# A nanobody against an OB domain-containing protein

An isoleucine on a strand of the target, an OB domain-containing protein, lies where CDR2 and CDR3 of this nanobody (VHH) meet, offering both a hydrophobic side chain and backbone groups for hydrogen bonding. All structures and binding effects described here are computed predictions, not experimental findings.

Target sequence: MKIREIKRGMSGISVEGKIVEKSETRRVRTRYGLRSVADVTIQDDTGSIKLSLWEEKIDSVSIGDRVKVSDAYVTEFRNELQLNIPRSGNLEITEENILEL

Starting nanobody: EVQLVESGGGLVQPGGSLRLSCAASGRTFDIHRMAWYRQAPGKGRELVAGIRLNGPYHYADSVKGRFTISRDNAKNTLYLQMNSLRPEDTAVYYCAASTSRSVNLGWRDLELYDYWGQGTLVTVSS

This is the structural model for those sequences.
Amino acid sequence: MKIREIKRGMSGISVEGKIVEKSETRRVRTRYGLRSVADVTIQDDTGSIKLSLWEEKIDSVSIGDRVKVSDAYVTEFRNELQLNIPRSGNLEITEENILEL
Amino acid sequence: EVQLVESGGGLVQPGGSLRLSCAASGRTFDIHRMAWYRQAPGKGRELVAGIRLNGPYHYADSVKGRFTISRDNAKNTLYLQMNSLRPEDTAVYYCAASTSRSVNLGWRDLELYDYWGQGTLVTVSS
């Protein structure tokens, strides 16, 4: 689905886009202990949305990757929508088009 | 079907350098991640460094600043430049490759890697 079509409370959705931004990694306390988290911004031709990445996923993607998120759910924080990947979900790199050495 | 063949191991004095190579052959266009692992006697395999084609690098803390991972895509060859070698770097070094596009498994998850080489021995001793 297109990013513009994403609404609060949606779940079980698939979204595809290019990573255009990646935040600093931060440590947050969760019910599972301290966990590392960073946000990426994914963009398509209709808009952009943040995607939260946890632990080793943070280091597995980079700016310029095209990704597909499957079985995602939508939350809202400070009037901004965010995508989240549940344990049943998947993050896949669909195109590696970065010219870095 | 991918084959990985490591080379470049040997005996070196502390403070010395070695460059390991891993030649990949077969259906190499399906490879999305590669890594170097090592295994000291009586220990499990541990990650040394990982790389994606034109993507992020990752290093174990024990080798950061001393080792450099690189890849020559035209030659389908992975390299590990090892500088300032220490006796605790003594191990069999393995090349590993993954065909998975998913990032659900991290660099340290052995199940990520579909193909392994046979290893090359590095001994750091006076």

Numbering is sequential along each chain, not an antibody scheme. Target residues are always marked as such, and all others belong to the binder.

In the starting model, Arg101 and Val103 of CDR3 pair backbone to backbone with target Ile93 and Leu91, while Ser102 and Asn104 hydrogen-bond to target Asn90. Arg52 of CDR2 forms salt bridges with target Asp65 and Glu96, and Arg33 of CDR1 hydrogen-bonds to target Ser60. Each step makes one substitution in the reference, the best design so far.

## CDR3 beside target Asn90

Step 1 changes Ser102 to Asp, which is predicted to underperform the reference. Serine hydrogen-bonds to target Asn90, but with aspartate the complex cannot be modelled reliably. A negative charge may be unwelcome so near target Glu92.

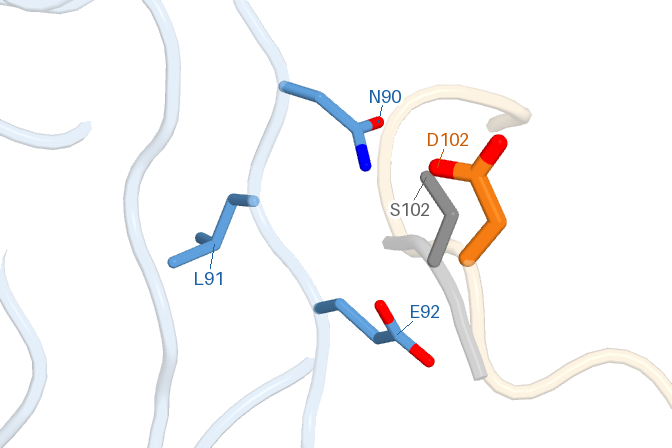
Ser102 to Asp, with the old side chain in gray, the new one in orange, and target Asn90, Leu91 and Glu92 in blue. Dashes in these pictures mark polar contacts in a single prediction; the text counts only contacts that most of the models share.

In step 2, the Ser102 to Trp mutant is expected to bind less avidly than the reference. Again no dependable bound structure emerges. Since a bulky neutral ring fails as an acid does, this position may need something small beside the target strand. Ser102 stays.

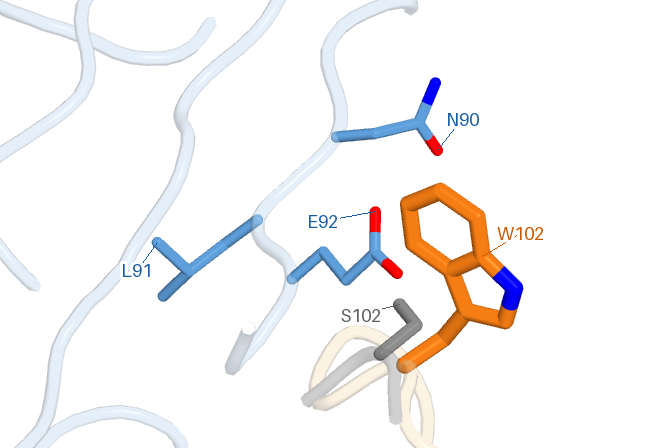
Ser102 to Trp beside target Asn90, Leu91 and Glu92.

## CDR1 and CDR2 around target Glu96

The Arg52 to Tyr variant of step 3 is computed to engage the target less strongly than the reference. Arginine pairs with target Asp65 and Glu96, hydrogen-bonds to the backbone of target Ser60 and rests against target Ile93. The variant's placement is uncertain, but neutral tyrosine cannot form salt bridges, a likely reason for the loss.

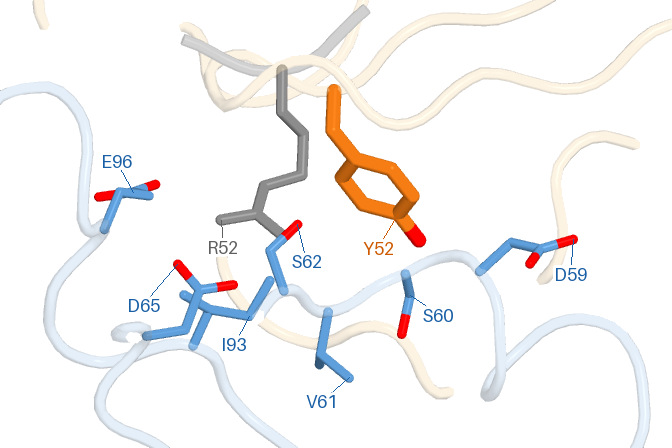
Arg52 to Tyr among target residues including Ser60, Asp65, Ile93 and Glu96.

Applied to the reference in step 4, His32 to Arg is predicted to be binding-neutral. Both side chains only graze target Glu96 from CDR1, so the added positive charge finds no salt bridge. The starting design remains the reference.

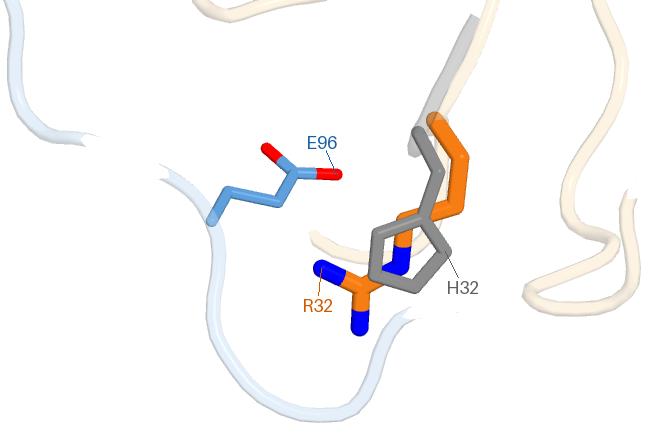
His32 to Arg near target Glu96.

## CDR2 and CDR3 across the strand and helix

Step 5 introduces Asn104 to Ser and produces no net change in modelled binding. Serine keeps the hydrogen bond and packing with target Asn90, and bonds to the backbone of target Leu91 in place of target Gly89. Pro56 also comes to rest on target Asp59. The exchange appears even, and it is not carried forward.

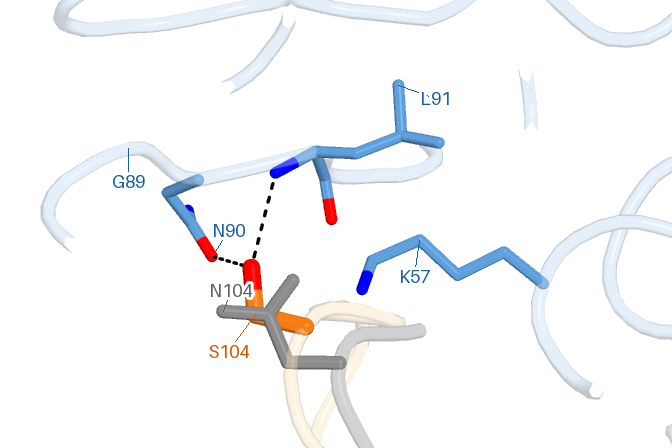
Asn104 to Ser with target Lys57, Gly89, Asn90 and Leu91.

Step 6 substitutes Tyr57 to Thr, and the variant outperforms the reference in predicted binding. Neither residue holds a steady contact with the target, but Trp107 in CDR3 gains a hydrogen bond to the backbone of target Asp59, in the helix. The benefit is probably indirect, with a smaller CDR2 side chain perhaps letting the loops settle differently. Thr57 joins the reference.

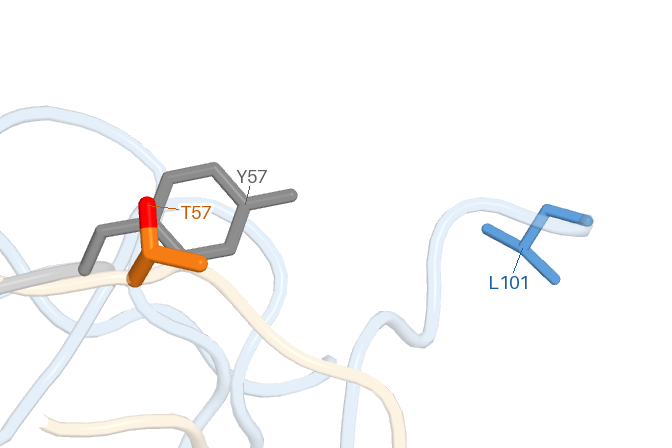
Tyr57 to Thr, shown with target Leu101.

In step 7, the Arg101 to Gln mutant is expected to bind less avidly than the reference. The backbone pairing with target Ile93 survives, but the packing against target Glu92 disappears. A long, positive side chain plausibly suits that acidic neighbor better than a shorter, neutral one.

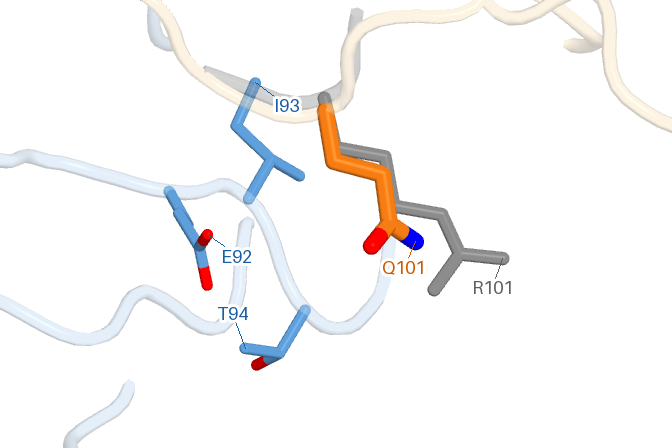
Arg101 to Gln along target Glu92, Ile93 and Thr94.

The Asp109 to His variant of step 8 is modelled to engage the target about as strongly as the reference. Aspartate, in CDR3, makes only glancing contact with target Glu56, whereas histidine hydrogen-bonds to it. Replacing a like charge with a bonding partner looks attractive, but such a bond may be worth little in competition with water. Asp109 stays.

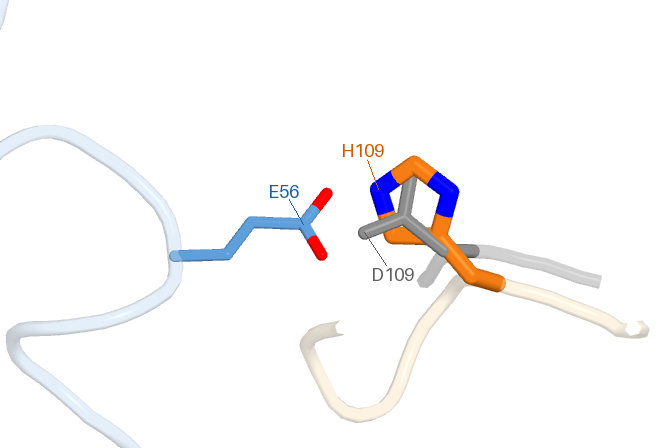
Asp109 to His opposite target Glu56.

Applied in step 9, Arg52 to Pro strongly disfavors predicted binding. Arginine's salt bridges to target Asp65 and Glu96 are beyond proline, and the variant has no trustworthy bound arrangement. Proline also restricts the backbone, so it may distort CDR2 as well as removing the charge.

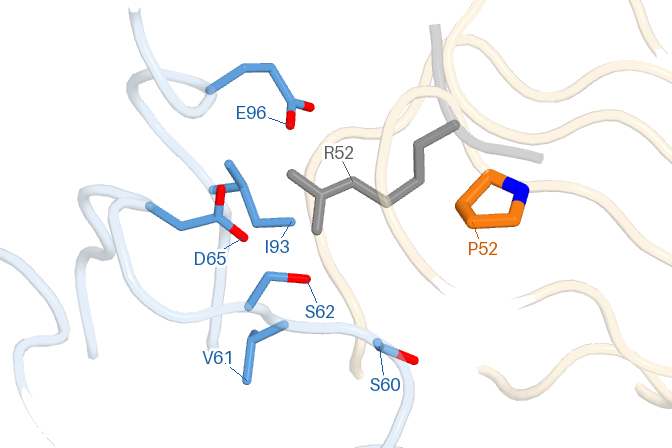
Arg52 to Pro among target residues including Ser60, Ser62, Asp65 and Glu96.

Step 10 introduces Asn104 to Ser into the reference that now carries Thr57, and produces a loss in computed binding. Here asparagine bonds to the backbones of both target Gly89 and Leu91, so serine has nothing new to offer. It keeps hydrogen bonds to target Asn90 and Leu91, but gives up the bond to target Gly89 and the packing on target Asn90.

Elsewhere, Pro56 shifts from target Ser62 to target Asp59, Ser60 and Val61, while Arg33 and Trp107 lose their bonds to target Ser60 and Asp59. The effect of a substitution can thus depend on its background.

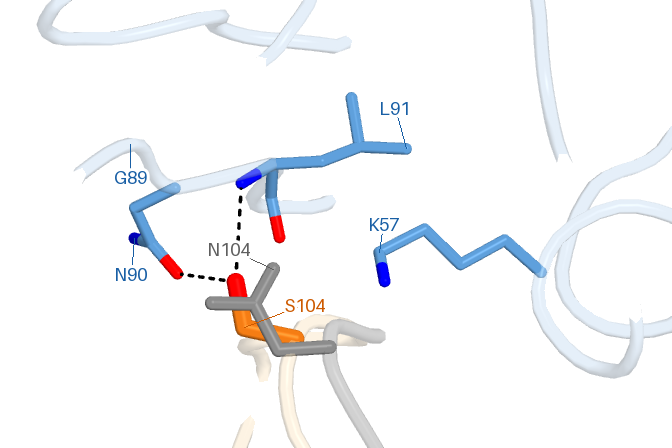
Asn104 to Ser in the Thr57 background, with target Lys57, Gly89, Asn90 and Leu91.

Step 11 changes Pro56 to Ser, which is predicted to outperform the reference. Proline lies against target Ser62 and serine hardly reaches it, but Arg52 gains a hydrogen bond to that same loop residue. A more flexible CDR2 may position the arginine better. Ser56 is carried forward with Thr57.

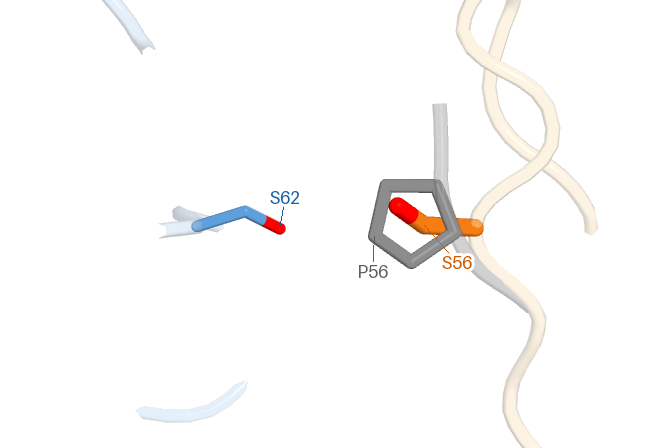
Pro56 to Ser next to target Ser62.

In step 12, the Ser102 to Asn mutant is expected to bind less avidly than the reference. Serine here hydrogen-bonds to target Asn90 and the backbone of target Leu91. Asparagine merely brushes the strand, and Arg101 loses its packing on target Glu92. Even a modestly larger polar residue falls short, which supports a size limit as the reason shared with aspartate and tryptophan.

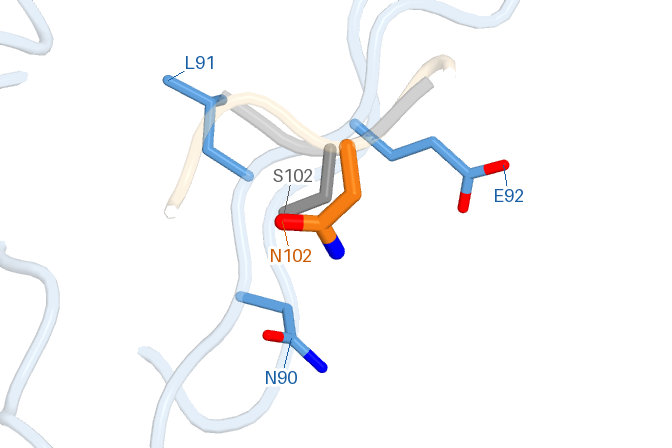
Ser102 to Asn beside target Asn90, Leu91 and Glu92.

## The surface around target Ile93 and Glu96

The His32 to Phe variant of step 13 is predicted to engage the target far more strongly than the reference. Where histidine only skims target Glu96, phenylalanine packs against both target Ile93 and Glu96. Asn54 in CDR2 also gains a hydrogen bond to the backbone of target Asn97 and contact with target Leu99.

In exchange, Arg52 loses its bond to target Ser62, and Arg101 loses its packing on target Glu92 and a hydrogen bond to target Ile93, though their backbone pairing remains. A nonpolar ring probably covers the isoleucine and the glutamate's carbon chain better than histidine or arginine can. Phe32 joins the reference.

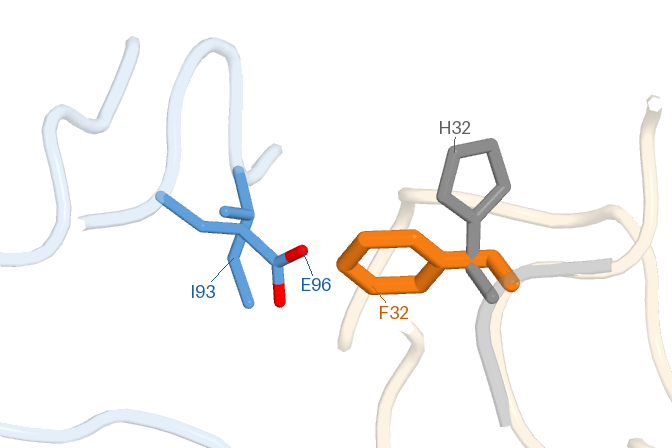
His32 to Phe with target Ile93 and Glu96.

Applied in step 14, Leu53 to Phe is neutral for modelled binding. Either side chain at this CDR2 position sits at the very edge of contact with target Glu96. This ring finds no additional target surface to cover, and Leu53 stays.

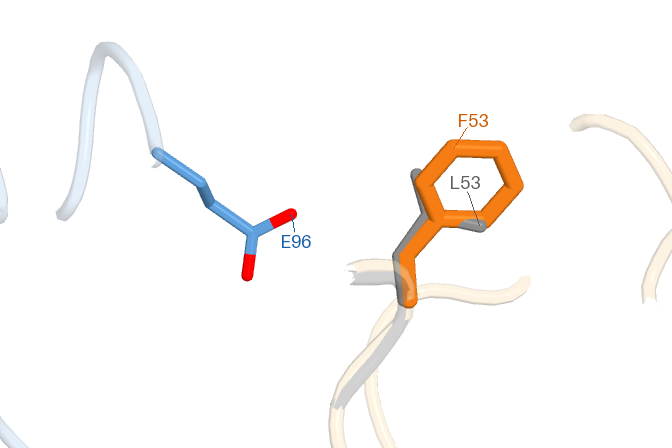
Leu53 to Phe near target Glu96.

## The middle of CDR3

Step 15 introduces Asn104 to Ser alongside Phe32, Ser56 and Thr57, and produces a large loss in predicted binding. Serine retains only the hydrogen bond to target Asn90, losing the packing there and the bonds to the backbones of target Gly89 and Leu91. Across the three backgrounds, the penalty seems to grow as serine reproduces less of what asparagine does.

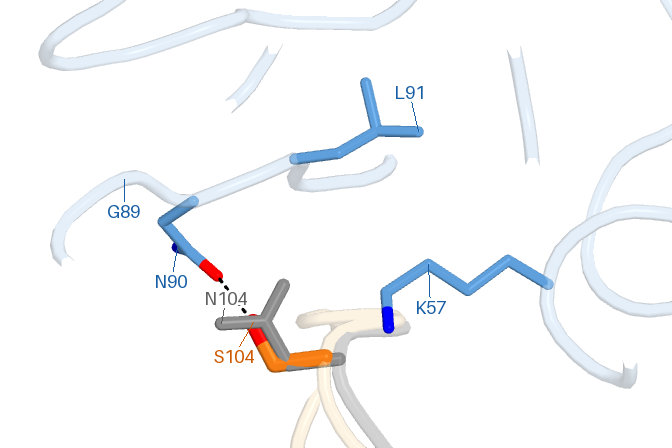
Asn104 to Ser in the Phe32 background, with target Lys57, Gly89, Asn90 and Leu91.

Step 16 substitutes Leu105 to Asp, and the variant is computed to underperform the reference by a wide margin. Leucine lightly touches target Ser60, while aspartate lightly touches target Glu56. Val103 loses its packing on target Val61, and Trp107 its bond to target Asp59. New hydrogen bonds from Arg101 to target Ile93 and from Asn104 to target Lys57 do not compensate. Leucine may support the loop's shape, and a carboxylate probably sits poorly beside the acidic helix.

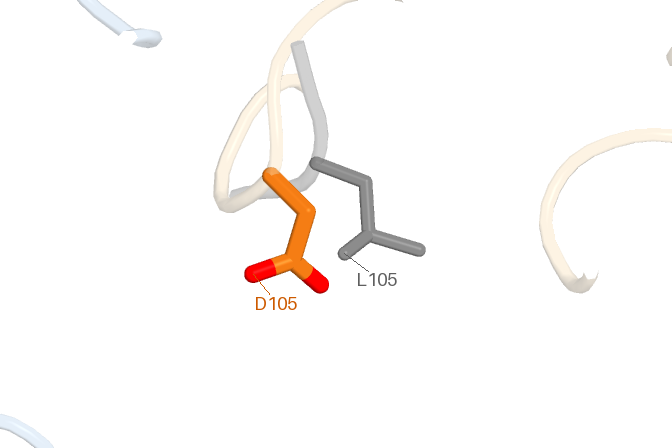
Leu105 to Asp, with no target residue close enough to be drawn.

In step 17, the Asn104 to Arg mutant is expected to bind far less avidly than the reference. Asparagine's hydrogen bonds to target Gly89, Asn90 and Leu91 give way to marginal contact with target Lys57 and Asn90, and Val103 comes off target Val61. Arginine is likely too long for a site that suits a compact amide, and the target lysine may repel it. Asn104 stays.

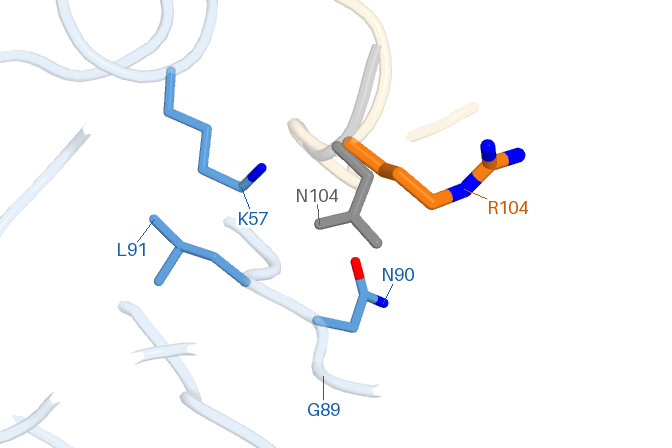
Asn104 to Arg with target Lys57, Gly89, Asn90 and Leu91.

## The whole interface

The best design carries His32 to Phe, Pro56 to Ser and Tyr57 to Thr. It is predicted to bind far better than the start, and its interface is modelled with confidence.

Final nanobody: EVQLVESGGGLVQPGGSLRLSCAASGRTFDIFRMAWYRQAPGKGRELVAGIRLNGSTHYADSVKGRFTISRDNAKNTLYLQMNSLRPEDTAVYYCAASTSRSVNLGWRDLELYDYWGQGTLVTVSS

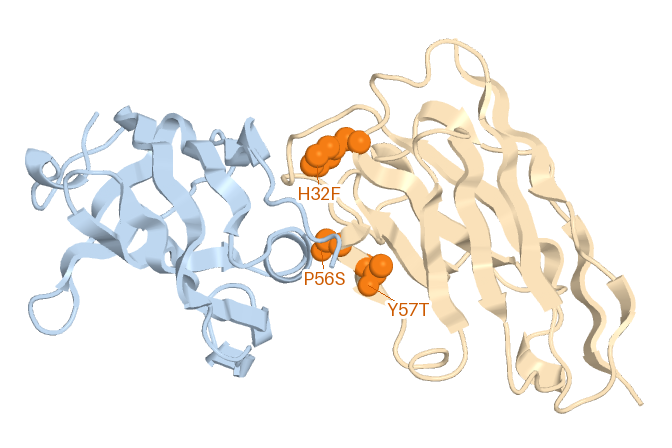
The final complex, with the target in pale blue, the binder in pale orange and the side chains that differ from the start as orange spheres.

The predictions favor a CDR3 that pairs with the target strand from Asn90 to Ile93. Along it they prefer arginine to glutamine at binder position 101, a small serine at 102, and an asparagine at 104 that reaches the target backbone. Val103, never varied, lies against target Ser60, Val61, Leu91 and Ile93, while Arg33, His58 and Trp107 contact the helix at target Asp59 and Ser60.

In the other loops, the predictions favor a positive Arg52 between target Asp65 and Glu96, and a hydrophobic Phe32 over target Ile93 and Glu96. The small polar Ser56 and Thr57 appear to help indirectly. The changes to avoid, on these predictions, are enlarging Ser102, shortening or lengthening Asn104, replacing Leu105 with an acid, and removing the charge of Arg52.